# Nanobody design against a Glutamicibacter alpha/beta hydrolase

The site on this Glutamicibacter alpha/beta hydrolase posed a problem of mixed chemistry. Its largely helical surface set leucines and phenylalanines among acidic side chains and arginines, so a binder had to cover nonpolar groups while leaving nearby charges with either water or a partner. All structures and binding outcomes described here were computed predictions, and none was measured in an experiment.

Target sequence: MIDQSLVCYSQANPSVAGRDVVLCLHGYGSAPQAVAPFFRSLPEDALGVALPGVFPMDDGQRGWFLLDYVLNHDFARITDAAGQIFDWQATHLAGARSIHLAGHSQGMAMATTLYRLRPQGYATIAGLSGFVLDNELLNLTDPTEQIPCFWGRDKLDLVINPEAVSFTADWVQRHTYCTVRTYDEATHAITEAQLRDLRAFWGYYLSDPSRH

Starting nanobody (VHH): QVQLVESGGGSVQAGGSLRLSCAASGQNLKIYIVGWFRQAPGKEREGVAALLVASGRTYYADSVKGRFTVSLDNAKNTVYLQMNSLKPEDTALYYCAALGITREGGNRSYFETYWGQGTQVTVSA

Structure prediction before any mutation:
């Protein structure tokens, strides 16, 4: 179950009725505060929501799924995390005009997986320094329609392996109408340059619901 | 734990029909995607048909489109593959697969994708 006491909102009034909501998902061994910078890129009338990872780790950090994918190609617990997020949405986001996804690192893998399991539930995807999962069943059922997408990565990022980057590039080309940006200022961090480009992306798509 | 058990395989003449079944078991099992794969001797495993539960969206390989139909009976957690107008090239070992979660025995989901053991389909000319 998502720990509601750890959820971060972009505004003091978290009413969702009639609003565009952006769910922000942090990386492995991190916390909702690490993706709060996404809030600075949102239009004023959108609501940002940073969710805590489903399992605790050391020092108040959290995760969505285990990072054993290099050795076993096993993303254990990601479908359980997805189910918990779907349950949280049903409870807390009833009446939202639209739901959008944003993720950093494994949070992008989580965000894209939510979309791939429920394509009709989301209007846009943004990902920074993350990847898309290569799974045989997900790959077969991916939509032929393209969702608006932003994907930013730093070419100095060695945390996301080249094989995952290659699959992600192929996936976004096939399944999204994607704005792709490459940076060379930081290895894995969220940066002001990335947030500036996201502001343009969200400014375009969230200002007019007909665009998504 | 989640188990997938295929049945309904066998031998049939070209032009015939078979219906494969895949029974999925597990406490509080929730299935997101179900699919059928096949592997003929000397070939790589290929996806045949799949169903995304939330939207009802289906996938079919070009070689089976119009002849095969995938479906899910949610009440029984049973996946079906109706195979019509069978051809000798449909001869293969057919596997059921499911992507889902279970809460059996506590809080752990152990496997992201569950696979059956396979059922043989043989189509004679």
């Amino acid at each position: 179950m998502i720990d509601q006491s750890l959820v971060c909102y972009s505004q003091a009034n978290p009413s969702v009725a009639g609003r565009d909501v952006v769910l922000c998902l942090h990386g492995y061994g991190s916390a909702p505060q690490a993706v709060a910078p996404f809030f600075r890129s949102l239009p004023e009338d959108a609501l940002g929501v940073a969710l805590p990872g489903v399992f605790p780790m050391d020092d108040g950090q959290r995760g969505w799924f285990l990072l054993d994918y290099v050795l076993n190609h096993d993303f254990a617990r990601i479908t359980d995390a997805a189910g918990q997020i779907f349950d949280w949405q049903a409870t807390h986001l009833a009446g939202a005009r639209s739901i959008h996804l944003a993720g950093h690192s494994q949070g992008m893998a989580m965000a894209t997986t939510l979309y791939r399991l429920r394509p009709q539930g989301y209007a846009t995807i943004a990902g920074l320094s993350g990847f898309v999962l290569d799974n045989e069943l997900l790959n077969l059922t991916d939509p032929t329609e393209q969702i608006p997408c932003f994907w930013g990565r730093d070419k100095l990022d060695l945390v996301i392996n080249p094989e995952a980057v290659s699959f992600t590039a192929d996936w976004v080309q096939r399944h999204t109408y994607c704005t792709v940006r490459t940076y060379d200022e930081a290895t894995h961090a969220i940066t002001e340059a990335q947030l500036r480009d996201l502001r343009a992306f969200w400014g375009y798509y969230l200002s007019d619901p007909s665009r998504h | 734990q989640v188990q997938l058990v295929e049945s309904g395989g066998g031998s049939v003449q070209a032009g015939g029909s078979l219906r494969l079944s895949c029974a999925a078991s597990g406490q509080n099992l929730k299935i997101y995607i179900v699919g059928w794969f096949r592997q003929a001797p000397g070939k790589e495993r290929e996806g045949v048909a799949a169903l995304l539960v939330a939207s009802g969206r289906t996938y079919y390989a070009d070689s089976v489109k119009g002849r095969f139909t995938v479906s899910l009976d949610n009440a029984k957690n049973t996946v079906y593959l109706q195979m019509n107008s069978l051809k000798p090239e449909d001869t293969a070992l057919y596997y059921c697969a499911a992507l889902g979660i279970t809460r059996e025995g506590g809080n752990r989901s152990y496997f992201e994708t569950y696979w059956g053991q396979g059922t043989q389909v043989t189509v004679s000319a």

Residues were numbered sequentially along each chain, without an antibody scheme. In the starting model, the binder's three CDR loops and several framework residues gathered around target Leu117, Leu137, Leu138 and Leu140, while binder arginines formed salt bridges with target Asp80, Glu136 and Glu145. Each round made one mutation in the current lead, meaning the best binder predicted up to that point.

Round 1. The mutation p.Ser55Ala removed the hydroxyl from a CDR2 serine that had no stable contact with the target. The predicted outcome for binding was a large decline. The alanine only grazed target Pro119, which did not explain so great a loss. The hydroxyl may have helped to shape or solvate the loop.

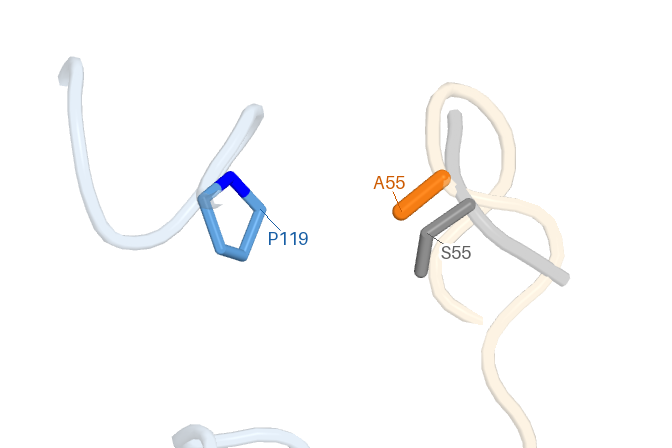
Binder p.Ser55Ala beside target Pro119, with the old side chain in gray, the new one in orange and target residues in blue. Each close-up shows one of several predicted models, with close polar atoms joined by dashes; some don't hold up in repeat predictions, and the text doesn't count them.

Round 2. In CDR2, p.Leu52Arg replaced a leucine that rested against target Leu117, Pro119 and Thr141. Our model estimated that it greatly diminished binding. The arginine kept the proline contact and hydrogen-bonded to the backbones of target Arg116, Leu117 and Thr141, and to the Thr141 side chain. Binder Ile33 and Tyr59 both gained contact with target Thr141, but the former lost target Leu117 and Leu138 and the latter lost target Leu140. The new hydrogen bonds probably could not repay the nonpolar packing disturbed by a longer side chain.

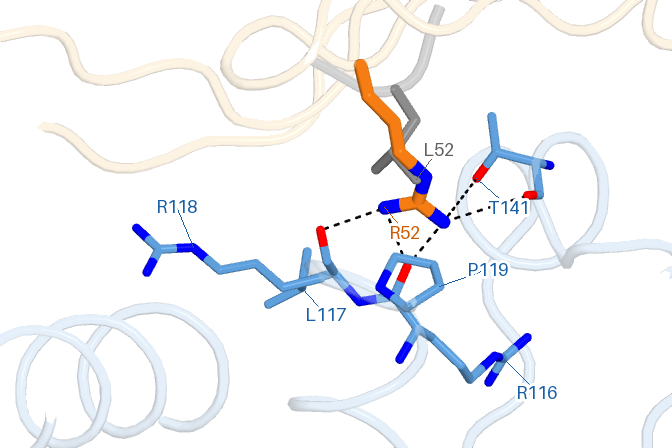
Binder p.Leu52Arg with target Arg116, Leu117, Pro119 and Thr141.

Round 3. The mutation p.Glu112Arg reversed the charge of a CDR3 residue that brushed target Asp74, Ala76 and Thr79. With it, the binder was predicted to rank far below the current lead. No reliable bound arrangement emerged. An arginine near an aspartate might have seemed favorable, and the glutamate's faint contacts did not account for the result.

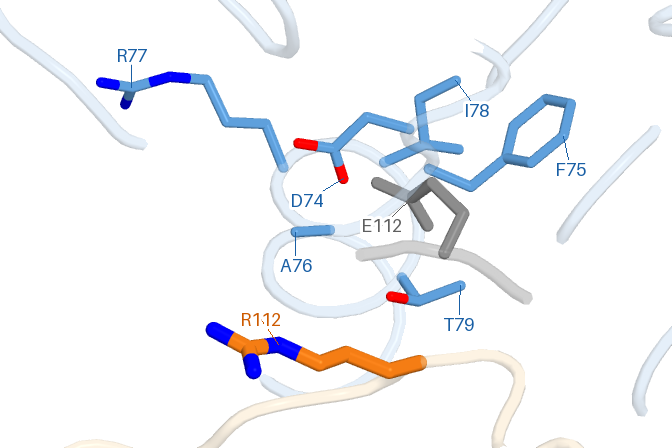
Binder p.Glu112Arg with the target stretch from Asp74 to Thr79.

Round 4. In CDR2, p.Tyr59Arg replaced a tyrosine that lay against target Leu140. The change was predicted to hurt binding severely. The model could not place the variant with confidence. A flat aromatic ring probably covered the leucine better than a flexible, charged chain could.

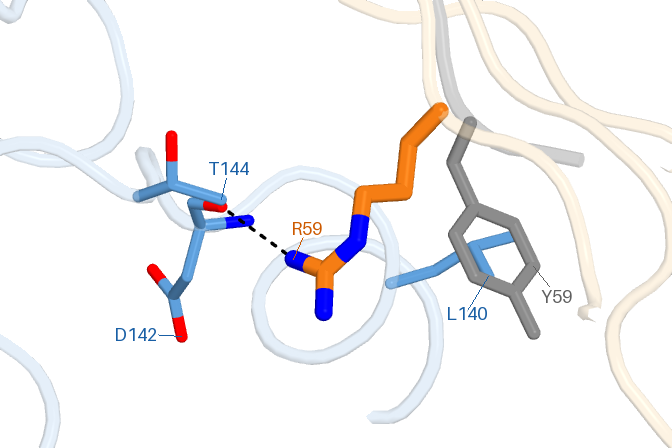
Binder p.Tyr59Arg with target Leu140, Asp142 and Thr144.

Round 5. The mutation p.Thr113Lys altered a CDR3 threonine that hydrogen-bonded to target Asn135 and touched target Leu137. The computed outcome for binding was a decline. The lysine held no lasting contact, and binder Leu99 shifted from target Leu138 to Leu137. Threonine offers a hydroxyl and a methyl close to the backbone, a pairing that likely suited this boundary between polar and nonpolar surface.

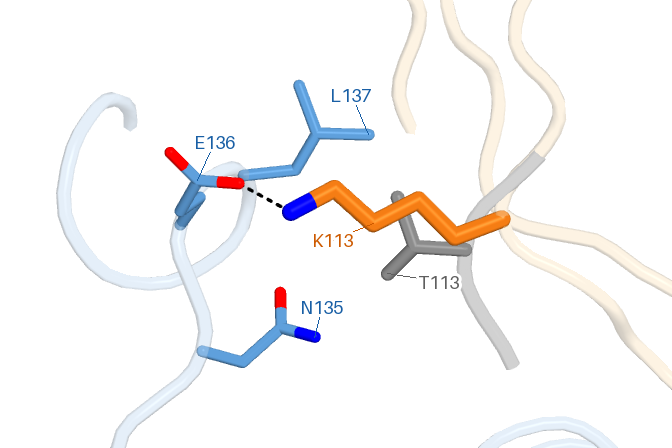
Binder p.Thr113Lys with target Asn135, Glu136 and Leu137.

Round 6. The mutation p.Leu52Phe put an aromatic ring in place of the CDR2 leucine that met target Leu117, Pro119 and Thr141. Our model estimated that it sharply weakened binding. The variant had no dependable position on the target. Phenylalanine preserved the nonpolar character, so this round and round 2 together suggested a space that tolerated little more than leucine's size and shape.

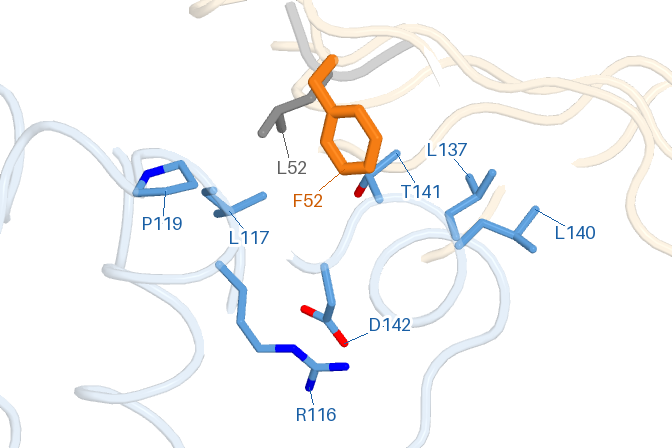
Binder p.Leu52Phe, laid onto the earlier design's pose, with target Leu117, Pro119, Leu140 and Thr141.

Round 7. In CDR3, p.Leu99Phe enlarged a leucine that contacted target Thr79 and Leu138. With this mutation, the binder was expected to rank below the current lead. The ring kept both contacts and also reached target Leu117, Asn135 and Leu137. The wider reach brought no benefit, perhaps because the ring crowded an already close fit.

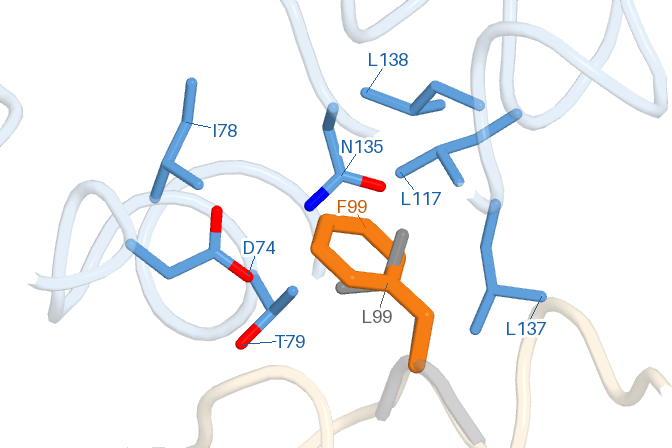
Binder p.Leu99Phe with target Thr79, Leu117, Asn135, Leu137 and Leu138.

Round 8. The mutation p.Leu51Phe changed a CDR2 leucine that only skimmed target Thr141. The change hurt predicted binding. The phenylalanine made no persistent contact, although binder Ile33 gained target Thr141 and binder Leu99 gained target Leu137. These contacts did not explain the decline, which may have arisen from added bulk within the nanobody itself.

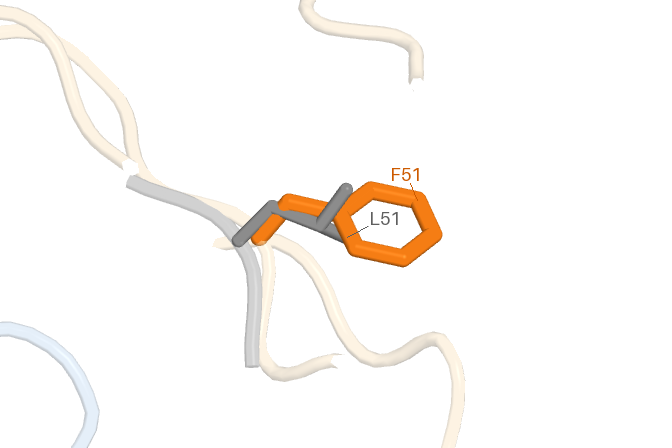
Binder p.Leu51Phe, with no target residue near enough to be drawn.

Round 9. In CDR1, p.Tyr32Asp replaced a tyrosine nestled against target Phe86 and Leu117. The modelled outcome for binding was a steep decline. No trustworthy complex was obtained. A short, charged aspartate probably could not cover these nonpolar residues, and would have been costly to strip of water beside them.

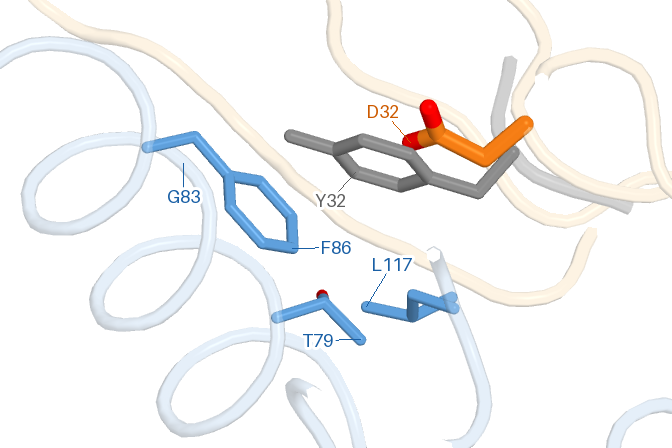
Binder p.Tyr32Asp with target Thr79, Gly83, Phe86 and Leu117.

Round 10. The mutation p.Ile101Trp enlarged a CDR3 isoleucine that sat on target Thr79 and Asp80. Our model estimated that it boosted binding, and the variant became the current lead. The tryptophan lay on the same two residues, while binder Tyr32 gained hydrogen bonds to the backbone of target Thr79 and Gly83. The broad indole may have covered this helix more fully and helped CDR1 settle against it.

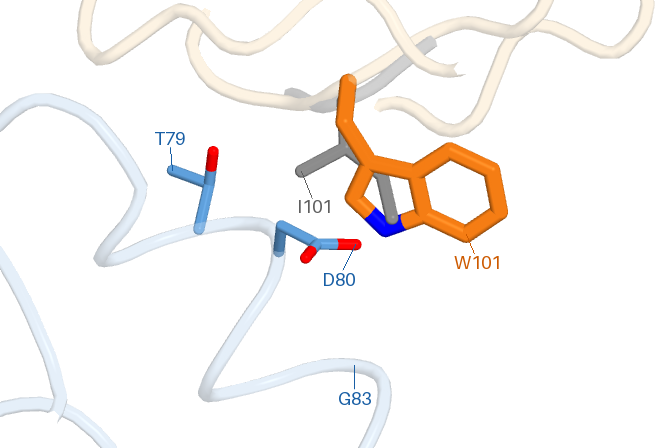
Binder p.Ile101Trp with target Thr79, Asp80 and Gly83.

Round 11. The mutation p.Glu112Arg was made in the lead carrying Trp101, where the glutamate touched target Phe75 and hydrogen-bonded to target Asn135. With it, the binder was predicted to fall far below the current lead. As in round 3, its placement was uncertain. Loss of the hydrogen bond may have contributed, but the earlier decline had occurred without that bond, so a role for the glutamate in organizing CDR3 was also plausible.

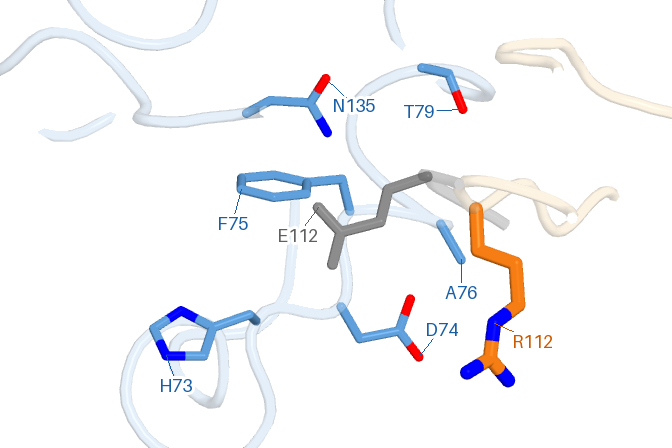
Binder p.Glu112Arg with target Asp74, Phe75, Ala76 and Asn135.

Round 12. In CDR2, p.Ala50Trp replaced an alanine whose methyl group met target Leu140. The change was computed to hurt binding greatly. The model found no convincing way to seat the variant. Because a methyl already reached the leucine, an indole probably had no room between the two proteins.

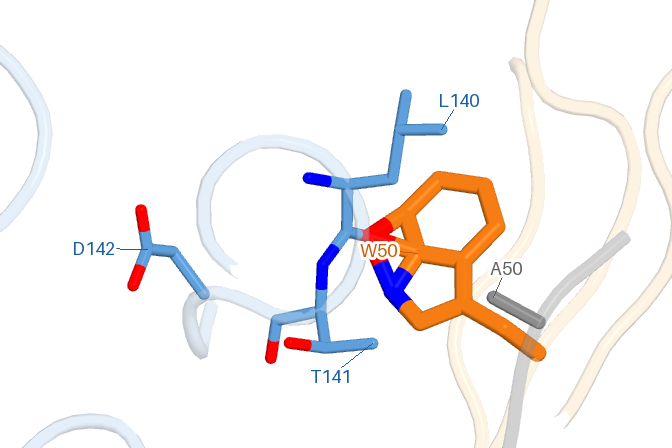
Binder p.Ala50Trp with target Leu140, Thr141 and Asp142.

Round 13. The mutation p.Gly100Phe added a side chain to a CDR3 glycine whose backbone hydrogen-bonded to target Thr79. The predicted result was a large drop in binding. The bound geometry was too uncertain to assign contacts. Glycine permits close approach and unusual backbone angles, and the loop may have needed either to reach the threonine.

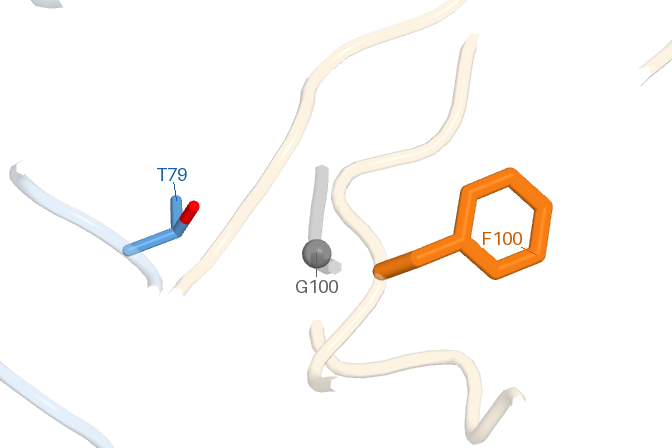
Binder p.Gly100Phe, laid onto the earlier design's pose, with target Thr79.

Round 14. The mutation p.Tyr32Ile replaced the CDR1 tyrosine, which by then contacted target Thr79, Phe86 and Leu117 and hydrogen-bonded to the backbone of target Thr79 and Gly83. Our model estimated that it strongly diminished binding. It yielded no credible complex. Neither a charged nor an aliphatic replacement had served here, which suggested that the position depended on tyrosine's ring, reach and hydroxyl in some combination.

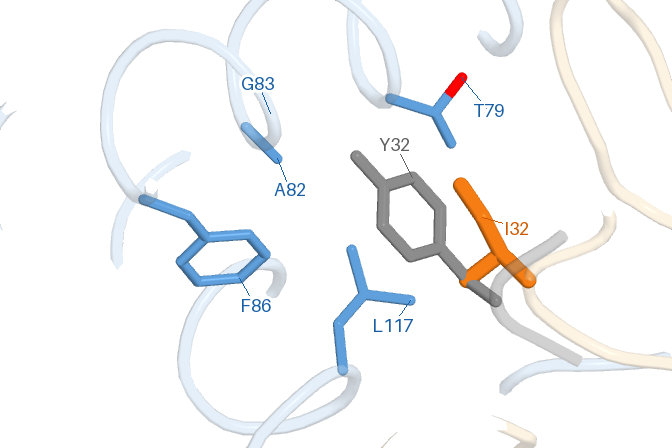
Binder p.Tyr32Ile with target Thr79, Gly83, Phe86 and Leu117.

Round 15. In CDR1, p.Val34Thr exchanged a methyl for a hydroxyl on a valine in marginal contact with target Leu137. With it, the binder was predicted to rank alongside the current lead, and the mutation was not carried forward. The threonine had no consistent target contact. Elsewhere, binder Ile33 gained target Thr141, and binder Glu112 gained target Ala76 and a hydrogen bond to the backbone of target Arg77. The similar shapes of valine and threonine probably made the exchange tolerable.

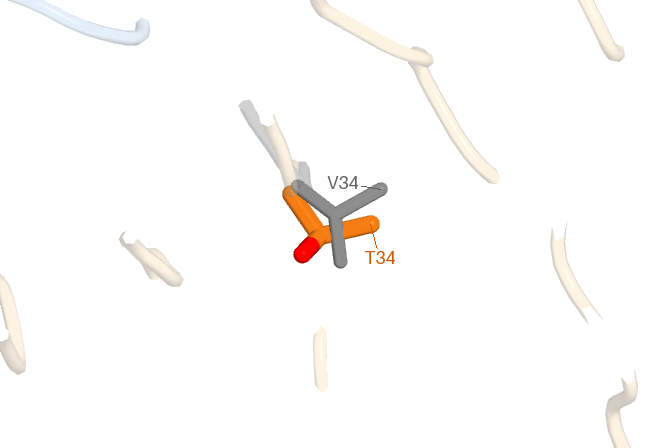
Binder p.Val34Thr, with no target residue close enough to be shown.

Round 16. The mutation p.Gly35Leu placed a branched side chain on a CDR1 glycine that just reached target Leu137. The change was expected to hurt binding badly. No well-defined complex resulted. Although two leucines are chemically compatible, the absence of a side chain here probably left the space that the target's leucine occupied.

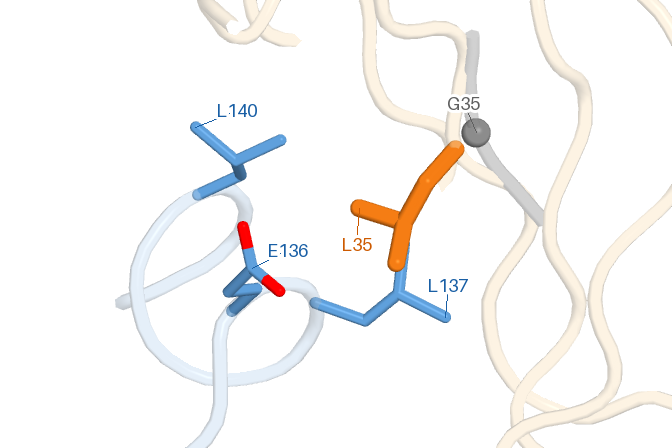
Binder p.Gly35Leu, laid onto the earlier design's pose, with target Glu136, Leu137 and Leu140.

Round 17. In CDR2, p.Arg57Asn shortened an arginine that leaned on target Pro143 and formed a salt bridge with target Glu145. The predicted outcome for binding was an improvement, and the variant, still carrying Trp101, became the current lead. The asparagine made no regular target contact. Binder Trp101 gained a hydrogen bond to the backbone of target Thr79, and binder Tyr110 lost contact with target Arg77. The contacts gave no clear explanation, but exposed salt bridges often contribute little, and releasing this one may have let the nanobody sit better elsewhere.

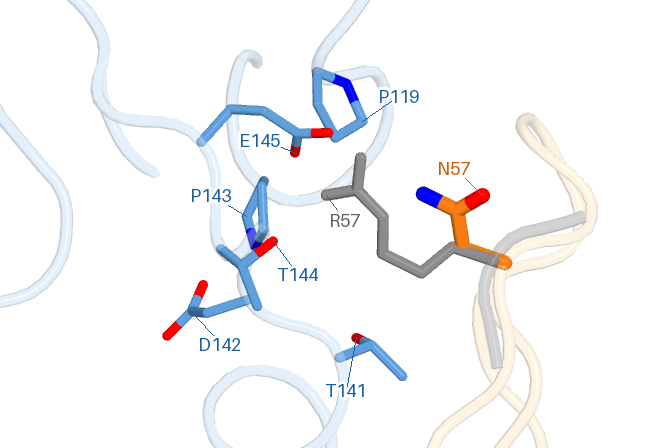
Binder p.Arg57Asn with target Thr141, Asp142, Pro143 and Glu145.

Round 18. The mutation p.Tyr110Arg replaced a CDR3 tyrosine that rested on target Ala76. Our model estimated that it diminished binding. The arginine instead formed a salt bridge with target Asp74. That ion pair, competing with water, was probably worth less than the ring's packing.

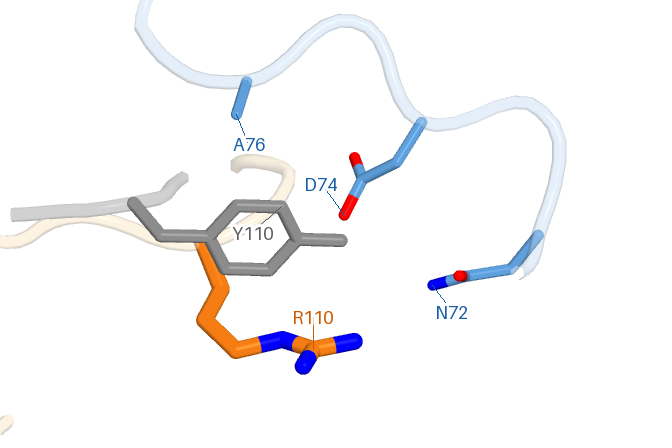
Binder p.Tyr110Arg with target Asn72, Asp74 and Ala76.

The best design overall came from round 17 and combined p.Ile101Trp with p.Arg57Asn. It was predicted to bind far better than the starting nanobody, and its interface was modelled with confidence.

Final nanobody: QVQLVESGGGSVQAGGSLRLSCAASGQNLKIYIVGWFRQAPGKEREGVAALLVASGNTYYADSVKGRFTVSLDNAKNTVYLQMNSLKPEDTALYYCAALGWTREGGNRSYFETYWGQGTQVTVSA

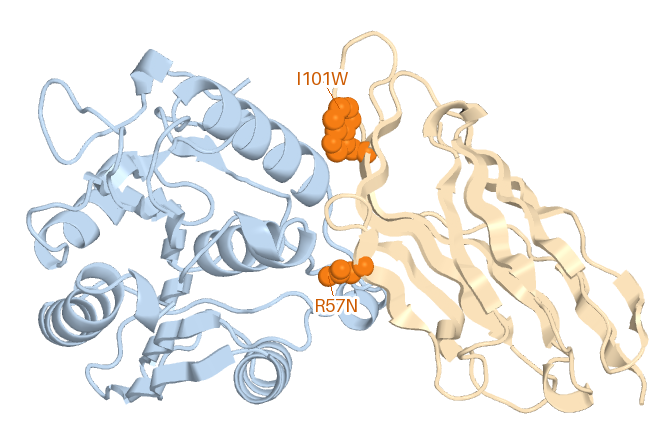
The whole final complex, with the target in pale blue, the binder in pale orange and the mutated binder side chains Asn57 and Trp101 as orange spheres.

Taken together, the predictions favored a closely fitted nonpolar cover over target Leu117, Leu137, Leu138 and Leu140. On the binder, this meant leucine at positions 52 and 99, tyrosine at 32 and 59, and very small residues at 35 and 50. Along the target helix bearing Thr79, they favored binder Gly100 followed by the broad ring of Trp101, with Tyr32 hydrogen-bonding to the helix backbone. Elsewhere in the binder they preferred Leu51, Ser55, Tyr110, Glu112 and Thr113 to the replacements tried, and short, neutral asparagine to arginine at 57. Binder Ile33 and Phe37 also covered the leucines, while binder Arg45 paired with target Glu136 and binder Arg103 and Arg108 with target Asp80, though none of these was varied.

The predictions disfavored extra bulk over the target's leucines, large side chains at either tested glycine, and charged replacements for aromatic residues. Every newly introduced arginine or lysine lowered predicted binding despite the site's acidic residues, even where it gained hydrogen bonds or a salt bridge.